The starting design is a 65-residue minibinder modelled against a GNAT-family acetyltransferase from Thermovibrio guaymasensis.

Target sequence: MKDFESFFPLLKEFLGEVYGNPEKGLSIYQQKYKALDYYKNYKAKPNSYLLILKSVGKPVGFLYGRKLKGYSYIYDIFIKPSYRGKGLGKALLNAFSLLAPPPYRADVHSKALKNFKKWGFRELNSYYEDQVLWHLVEATTL

Starting binder sequence: LSAERLRKFARYARLVRRLYGLELEPEPLNESDDAADDDDEADDRRARRDPDGFFYFFAFSHFYF

This is the structural model for those sequences.
Amino acid sequence: MKDFESFFPLLKEFLGEVYGNPEKGLSIYQQKYKALDYYKNYKAKPNSYLLILKSVGKPVGFLYGRKLKGYSYIYDIFIKPSYRGKGLGKALLNAFSLLAPPPYRADVHSKALKNFKKWGFRELNSYYEDQVLWHLVEATTL
Amino acid sequence: LSAERLRKFARYARLVRRLYGLELEPEPLNESDDAADDDDEADDRRARRDPDGFFYFFAFSHFYF
């Protein structure tokens, strides 16, 4: 719970970007409850990895991923806006590759595809879901 | 998770601190030898997010960097 209190501000910012501000009209306690549920789901899954970057003890970025059968999967990479463009997303991914075995997979938006390709991922497939184009990508090494 | 992998991670975390002035910390791992195969949707290349429904209320994998 103390670890959650430290992580909550970053997680709240992340969820705000995911949902565009779905927490409008919610009290701070309601926002914390939603974030806590999200954090508990991260921690509940077996073979899960939550990596956190901190600046002077304050979380500024994270990666969530899991070891699955046949590959390791990356679900989320979030860097606070003021820390972006510095290679920190790649740094988190490199750290994940030291903990979880190859190959590595993710389903990425077209906006992220260039970065994943620069990191050594290749596109295996693409598809539409809810009018959004997604790309399944894989890297054998990072 | 082997001691060798943890040592390599710790060495990399020191490099991250030197390069970026940031601390890189893993949360305690929820690792299980028995569960390594249970969640496998590995051959489904059409999977768009965690097959376990980890994000049923959240439609997408999320990358902001």

The binder's first helix lays F9 and Y12 against the target helix bearing A95. A binder strand pairs with the target strand from L50 to K54, a second helix reaches target E129, and the binder's aromatic tail settles around target I77.

Every structure and binding outcome here is a computed estimate, and none has been measured. Each step alters the current lead, the best design so far. Changed residues belong to the binder, and their contact partners to the target.

## Step 1: Loops and tail

Binder E31 grazes target N47 and Y49, and binder D37 grazes K69. Y64 lies against target F14, E17 and F78, and F65 against I77, N115, F116 and W119. Would a variant with E31R, D37A, Y64M and F65Y bind better or worse than the starting design?

Worse; predicted binding drops, and no reliable pose emerges. Disturbing the tail's aromatic packing is a plausible cause, but the changes cannot be separated.

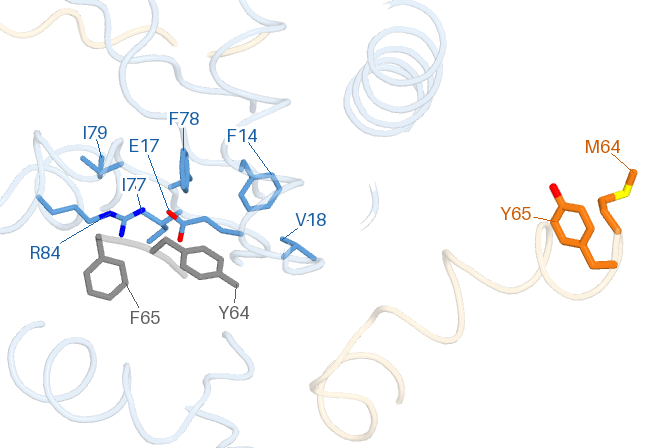
Y64M and F65Y laid onto the earlier pose near target F14, E17, I77 and F78, with old side chains gray, new ones orange and target residues blue. Here and below, any dashes link polar atoms that lie close in one sampled model; the description keeps to bonds found in a majority of the models.

## Step 2: Position 25

Binder E25 pairs its backbone with target I52 and forms a salt bridge with K54. Does E25M raise binding?

It lowers predicted binding, leaving the binder's placement uncertain. Methionine cannot pair with lysine's charge, an attraction that may help hold the strands together.

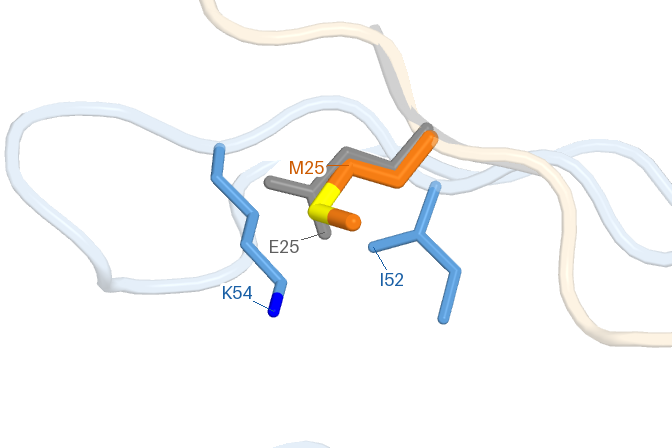
E25M beside target I52 and K54.

## Step 3: Position 5

Binder R5 only skims the target from S97 to P101. Does the R5W variant bind more tightly?

No; predicted binding is weaker, with no dependable pose. Such light contacts do not explain the loss, though a rigid tryptophan may fit poorly here.

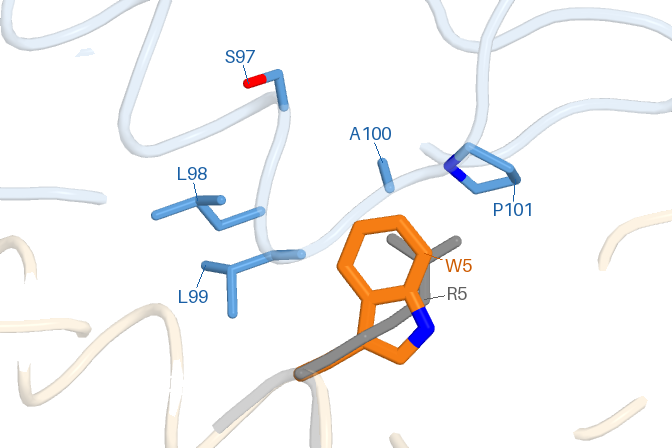
R5W beside target S97 through P101.

## Step 4: Position 42

Binder A42, in the second helix, has no lasting target contact. Would you expect A42V to help engagement?

No, it is predicted to hinder it, and the binder finds no convincing placement. Contacts offer no explanation, but β-branched valine generally suits helices less well than alanine.

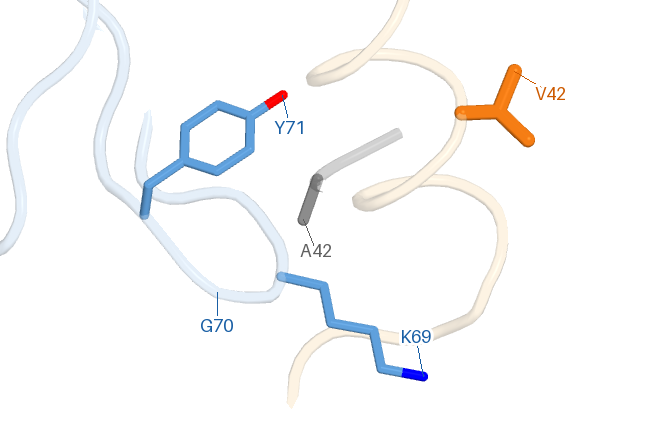
A42V laid onto the earlier pose near target K69, G70 and Y71.

## Step 5: Strand, loops and tail

Binder E27 touches target L50 and I52, bonds with Y39 and K43, and sits near the like-charged D3. A36 brushes target N47 and K67 through K69, F54 has no regular partner, and F65 rests among I77, N115, F116 and W119. How does a variant carrying E27M, A36M, F54L and F65Y compare with the current lead?

It fares worse; computed binding falls and the pose is unresolved. F65Y also appears in step 1, so its hydroxyl may be unwelcome, but it is never tested alone.

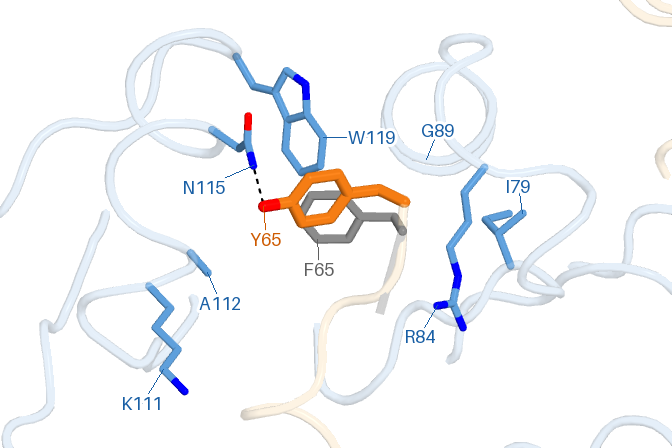
F65Y near target I79, A112, N115 and W119.

## Step 6: Two alanines

Binder A35 just reaches target N47, while A59 makes no consistent contact. Do A35L and A59G raise binding?

They do in the prediction, and both enter the current lead. L35 lies across target K67, L68 and K69, while G59 grazes W134. Binder E41 also gains contact with target Y75, and R45 a salt bridge with D107. Leucine probably covers nonpolar surface that alanine cannot reach, although glycine's flexibility may contribute.

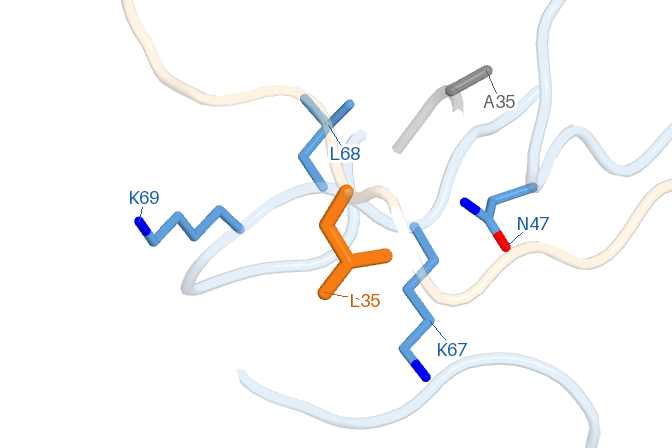
A35L near target N47, K67, L68 and K69, with the old binder laid onto the new pose.

## Step 7: Position 28

Binder P28, in the strand, lightly touches target K43. Does the P28I variant bind more tightly than the current lead?

Yes, it is predicted to, and the change is kept. I28 nestles against target Y42, K43, S48 and L50 and forms a backbone hydrogen bond with L50. Proline lacks the amide hydrogen used in strand pairing, so isoleucine likely improves both pairing and nonpolar packing.

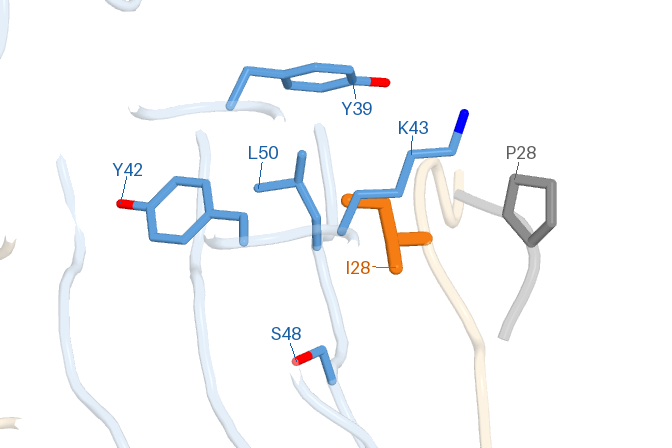
P28I among target Y42, K43, S48 and L50.

## Step 8: Position 28 again

Binder I28 now contacts target Y42, K43, S48 and L50. Would you expect I28R to help?

No, it is expected to hinder engagement. R28 keeps the backbone bond to target L50 and bonds to K43's backbone, but loses side-chain packing against Y42, S48 and L50. Backbone pairing alone seems insufficient, with a branched nonpolar side chain fitting better.

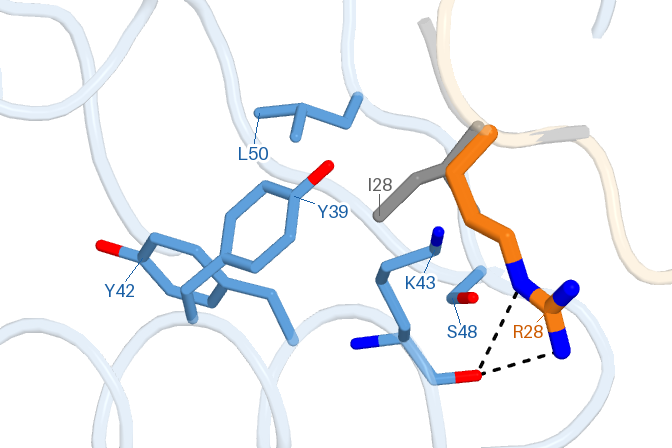
I28R among target Y42, K43, S48 and L50.

## Step 9: Positions 51 and 60

Binder P51 rests against target Y19, and F60 against Y127, E129 and W134. Is binding better or worse with P51R and F60R?

Neither; the prediction is about the same, so the current lead stays. R51 forms a salt bridge with target D37, while R60 meets Y73 and pairs with D107. New charge pairs may simply offset lost packing.

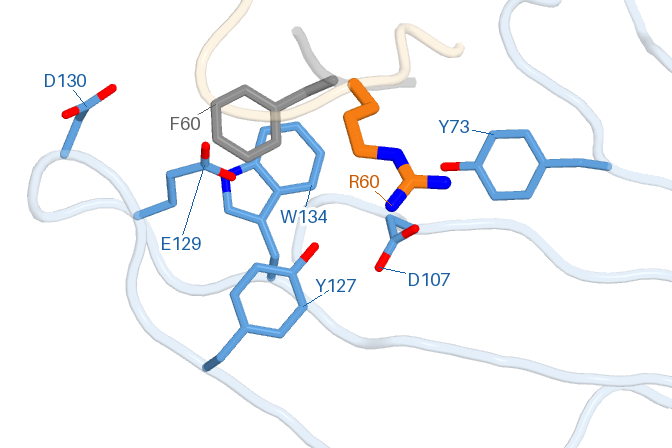
F60R near target Y73, D107, Y127, E129 and W134.

## Step 10: Position 52

Binder D52 has no stable target partner. Does D52F raise binding?

It doesn't; modelled binding is flat. F52 reaches target Y19 and K34, but binder F60 loses W134, and S61 and H62 lose hydrogen bonds to target Y73 and Y75. These shifts may cancel.

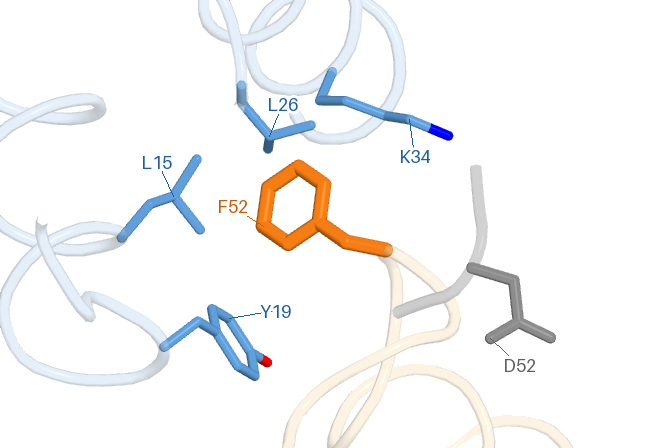
D52F near target Y19 and K34.

## Step 11: Both helices and two loops

Binder Y12 touches the target helix from A91 to L98, with hydrogen bonds to A91 and N94. N30 bonds to the target backbone between K43 and S48, R48 engages Y19, Y38, Y75 and D76, and F58 touches Y19. Does a variant with Y12L, N30D, R48E and F58I bind more tightly?

No; predicted binding is weaker. L12 loses its hydrogen bonds, D30 loses those to target K43 and K45, E48 disengages, and I58 only grazes Y19. Aspartate cannot donate side-chain hydrogen bonds as asparagine does, and glutamate may be repelled by target D76, but neither cause is isolated.

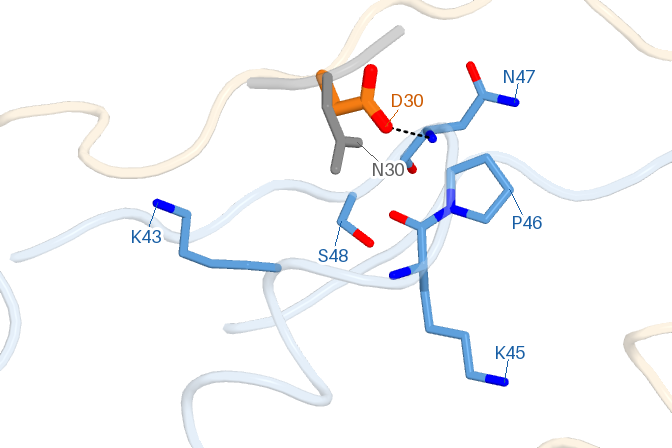
N30D beside target K43, K45, P46, N47 and S48.

## Step 12: Positions 16 and 25

Binder V16 skims target L53, while E25 pairs with I52's backbone and K54's charge. Would you expect V16L with E25Q to help?

No, they are predicted to hinder engagement. L16 remains marginal, and Q25 keeps the backbone bond but offers target K54 a hydrogen bond in place of the salt bridge. Together with E25M, this suggests the negative charge matters, although V16L may share responsibility.

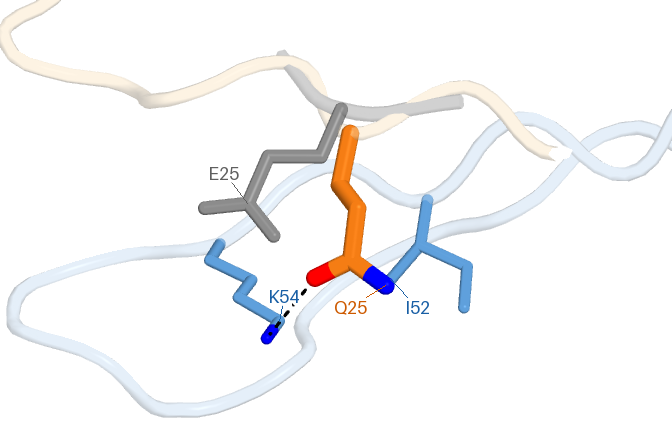
E25Q beside target I52 and K54.

## Step 13: Positions 20 and 29

Binder Y20 leans on target L88, and L29 on Y49. With Y20F and L29F, is the binder's hold on the target stronger or weaker?

Neither; computed binding is about the same. F20 still meets target L88, suggesting the hydroxyl is dispensable. F29 moves to target K43, S48 and L50 and pairs with the N47 and S48 backbone, while binder I28 takes over Y49. This looks like an exchange of contacts without net gain.

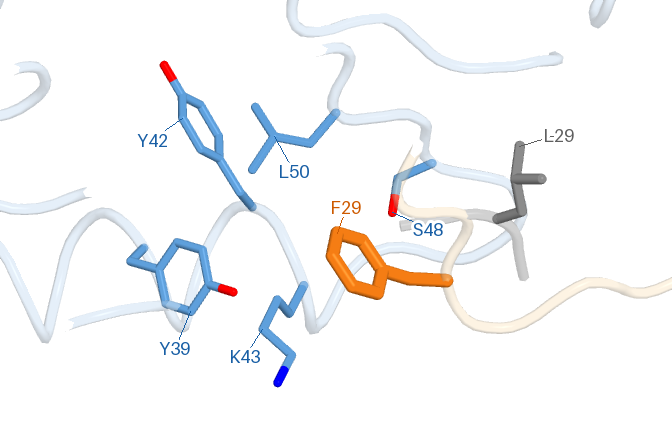
L29F near target Y42, K43, S48 and L50, with the old binder laid onto the new pose.

## Step 14: Helix, strand and loops

Binder F9 sits against target L51, A95 and L99. L29 and E31 both contact target Y49, and F60 contacts Y127, E129 and W134. Do F9N, L29V, E31R and F60L raise binding?

They lower predicted binding. N9 bonds to target A95's backbone but loses L51, V29 shifts toward K43, R31 leaves Y49, and L60 retains only W134. A small polar residue on F9's hydrophobic patch is a plausible cost, though not one tested separately.

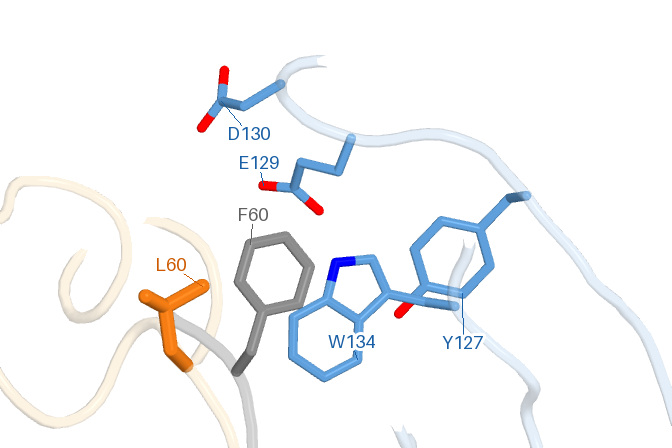
F60L near target Y127, E129, D130 and W134.

## Step 15: Positions 48 and 60

Binder R48 contacts target Y19, Y38, Y75 and D76, while F60 lies against Y127, E129 and W134. Does the variant with R48A and F60R bind more tightly?

No, predicted binding is essentially unchanged. A48 loses hold of the target, and R60 touches D107 and forms a salt bridge with E129. Despite its many contacts, R48 appears replaceable here, so losing them may not explain step 11.

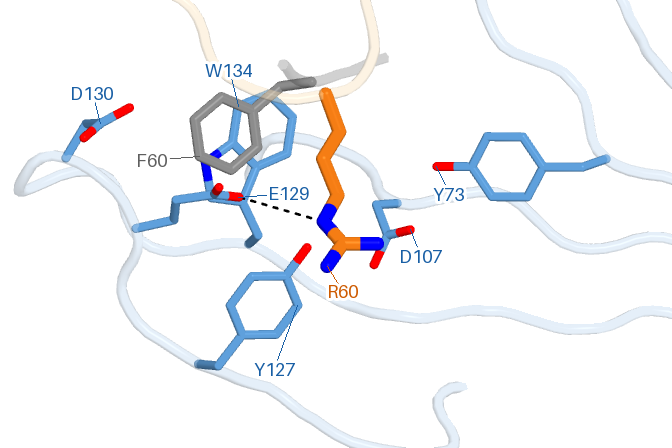
F60R near target D107, Y127, E129 and W134.

## Step 16: Strand, middle loop and tail

Binder E23 and A36 make backbone bonds with target K54 and K69, respectively, and L29 touches Y49. Y64 lies against target F14, E17, V18 and F78 and bonds to E17's backbone. Would you expect E23D, L29F, A36G and Y64F to help?

No, modelled engagement seems unaffected. D23 and G36 keep their backbone bonds, and F29 shifts as in step 13. F64 loses the bond to target E17 but preserves the packing, suggesting that the ring matters more than its hydroxyl.

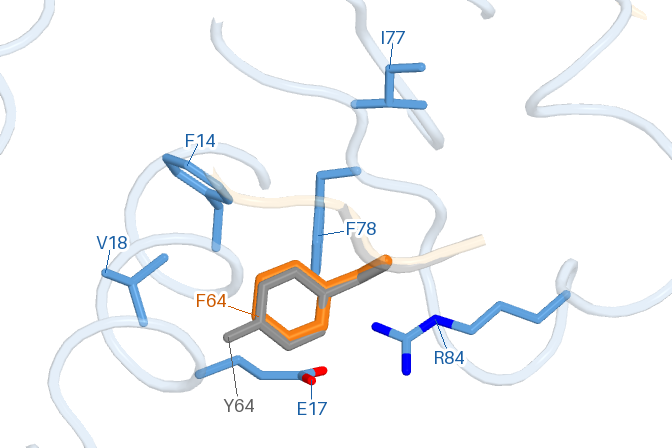
Y64F among target F14, E17, V18 and F78.

## Step 17: Strand, second helix and loop

Binder E27 lies against target L50 and I52, close to the negative D3, and L29 touches Y49. E41 contacts target L68 and Y75, while Y56 brushes Y19 and Y38. Is binding better or worse with E27R, L29F, E41L and Y56F?

Better; predicted binding improves, and all four join the current lead. R27 forms a salt bridge with target D3, though it sits near the positive K54. L41 fits among target L68, Y71, Y73 and Y75, F56 rests against Y19 and K24, and F29 meets K43 as binder I28 shifts to Y49.

Relieved repulsion and added nonpolar packing are both plausible reasons. No change is isolated, though L29F brings no gain in its earlier combinations.

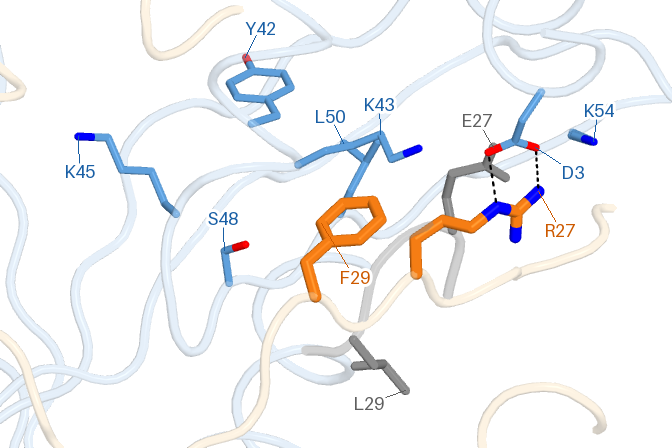
E27R and L29F near target D3, K43, S48, L50 and K54.

## Step 18: Middle and tail

Binder L35 covers target K67 through K69, and D44 forms salt bridges with K45 and R66 and a hydrogen bond with Y75. F58 skims target V18 and Y19, while H62 pairs with I77's backbone. Do L35I, D44L, F58Y and H62Q raise binding?

They lower it in the prediction. I35 keeps the same partners, but L44 retains only packing against target Y75, and Y58 loses contact. Q62 meets target F14 and V18 without the I77 bond. The lost salt bridges and backbone pairing could both contribute.

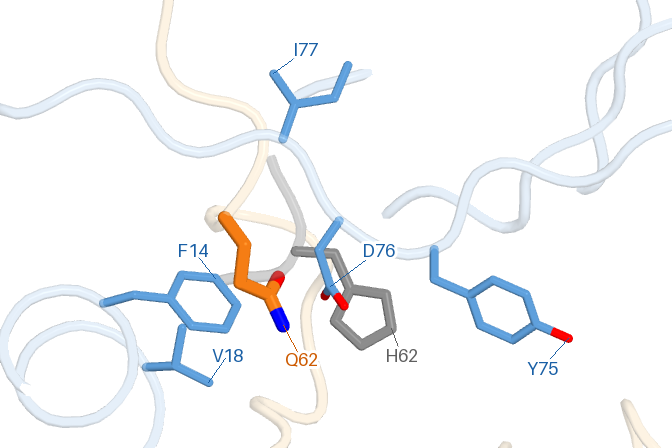
H62Q near target F14, V18, Y75, D76 and I77.

## Step 19: Positions 12 and 34

Binder Y12 bonds to target A91's backbone and rests against N94, A95 and L98, while D34 grazes N47. Does the variant with Y12M and D34L bind more tightly?

No, computed binding is essentially unchanged, and neither change is kept. M12 still covers target A95 and L98, and L34 stays peripheral. Nonpolar contact may be enough at position 12.

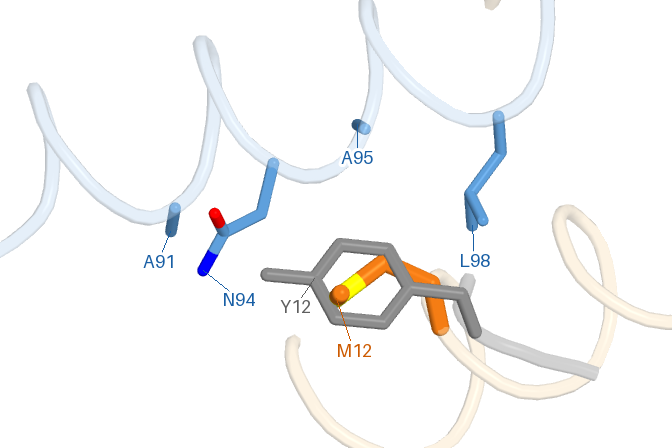
Y12M beside target A91, N94, A95 and L98.

## What this target wants

The best design comes from step 17 and carries E27R, P28I, L29F, A35L, E41L, Y56F and A59G. Its predicted binding is far better than the starting design's, and its interface is modelled with confidence.

Final binder sequence: LSAERLRKFARYARLVRRLYGLELEPRIFNESDDLADDDDLADDRRARRDPDGFFFFFGFSHFYF

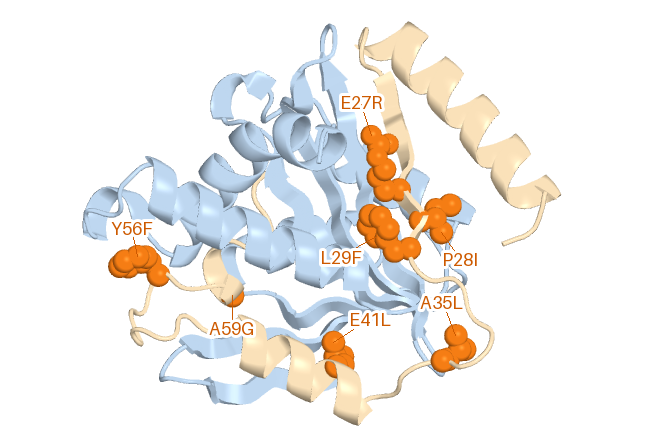
The whole final complex, with the target pale blue, the binder pale orange and side chains that differ from the start as orange spheres.

The predictions favor a binder strand paired with the target from N47 to K54. The clearest evidence, from single changes, supports glutamate at binder position 25 facing target K54, and isoleucine over proline or arginine at 28. Combined changes support arginine at 27 facing target D3, leucine at 35 over target K67 through K69, and leucine at 41 among the target's tyrosines.

Less directly, they favor keeping binder F9 on its hydrophobic patch, N30 as a donor to the target backbone, D44 between target K45 and R66, and the aromatic tail at 63 through 65 around target I77. Binder positions 12, 20, 48, 52 and 60 tolerate some substitutions, and extra contacts do not always improve predicted binding.

The predictions argue against removing the charge at binder position 25, placing tryptophan at 5, or putting valine at 42. Tyrosine at 65 is also suspect, although it appears only alongside other changes.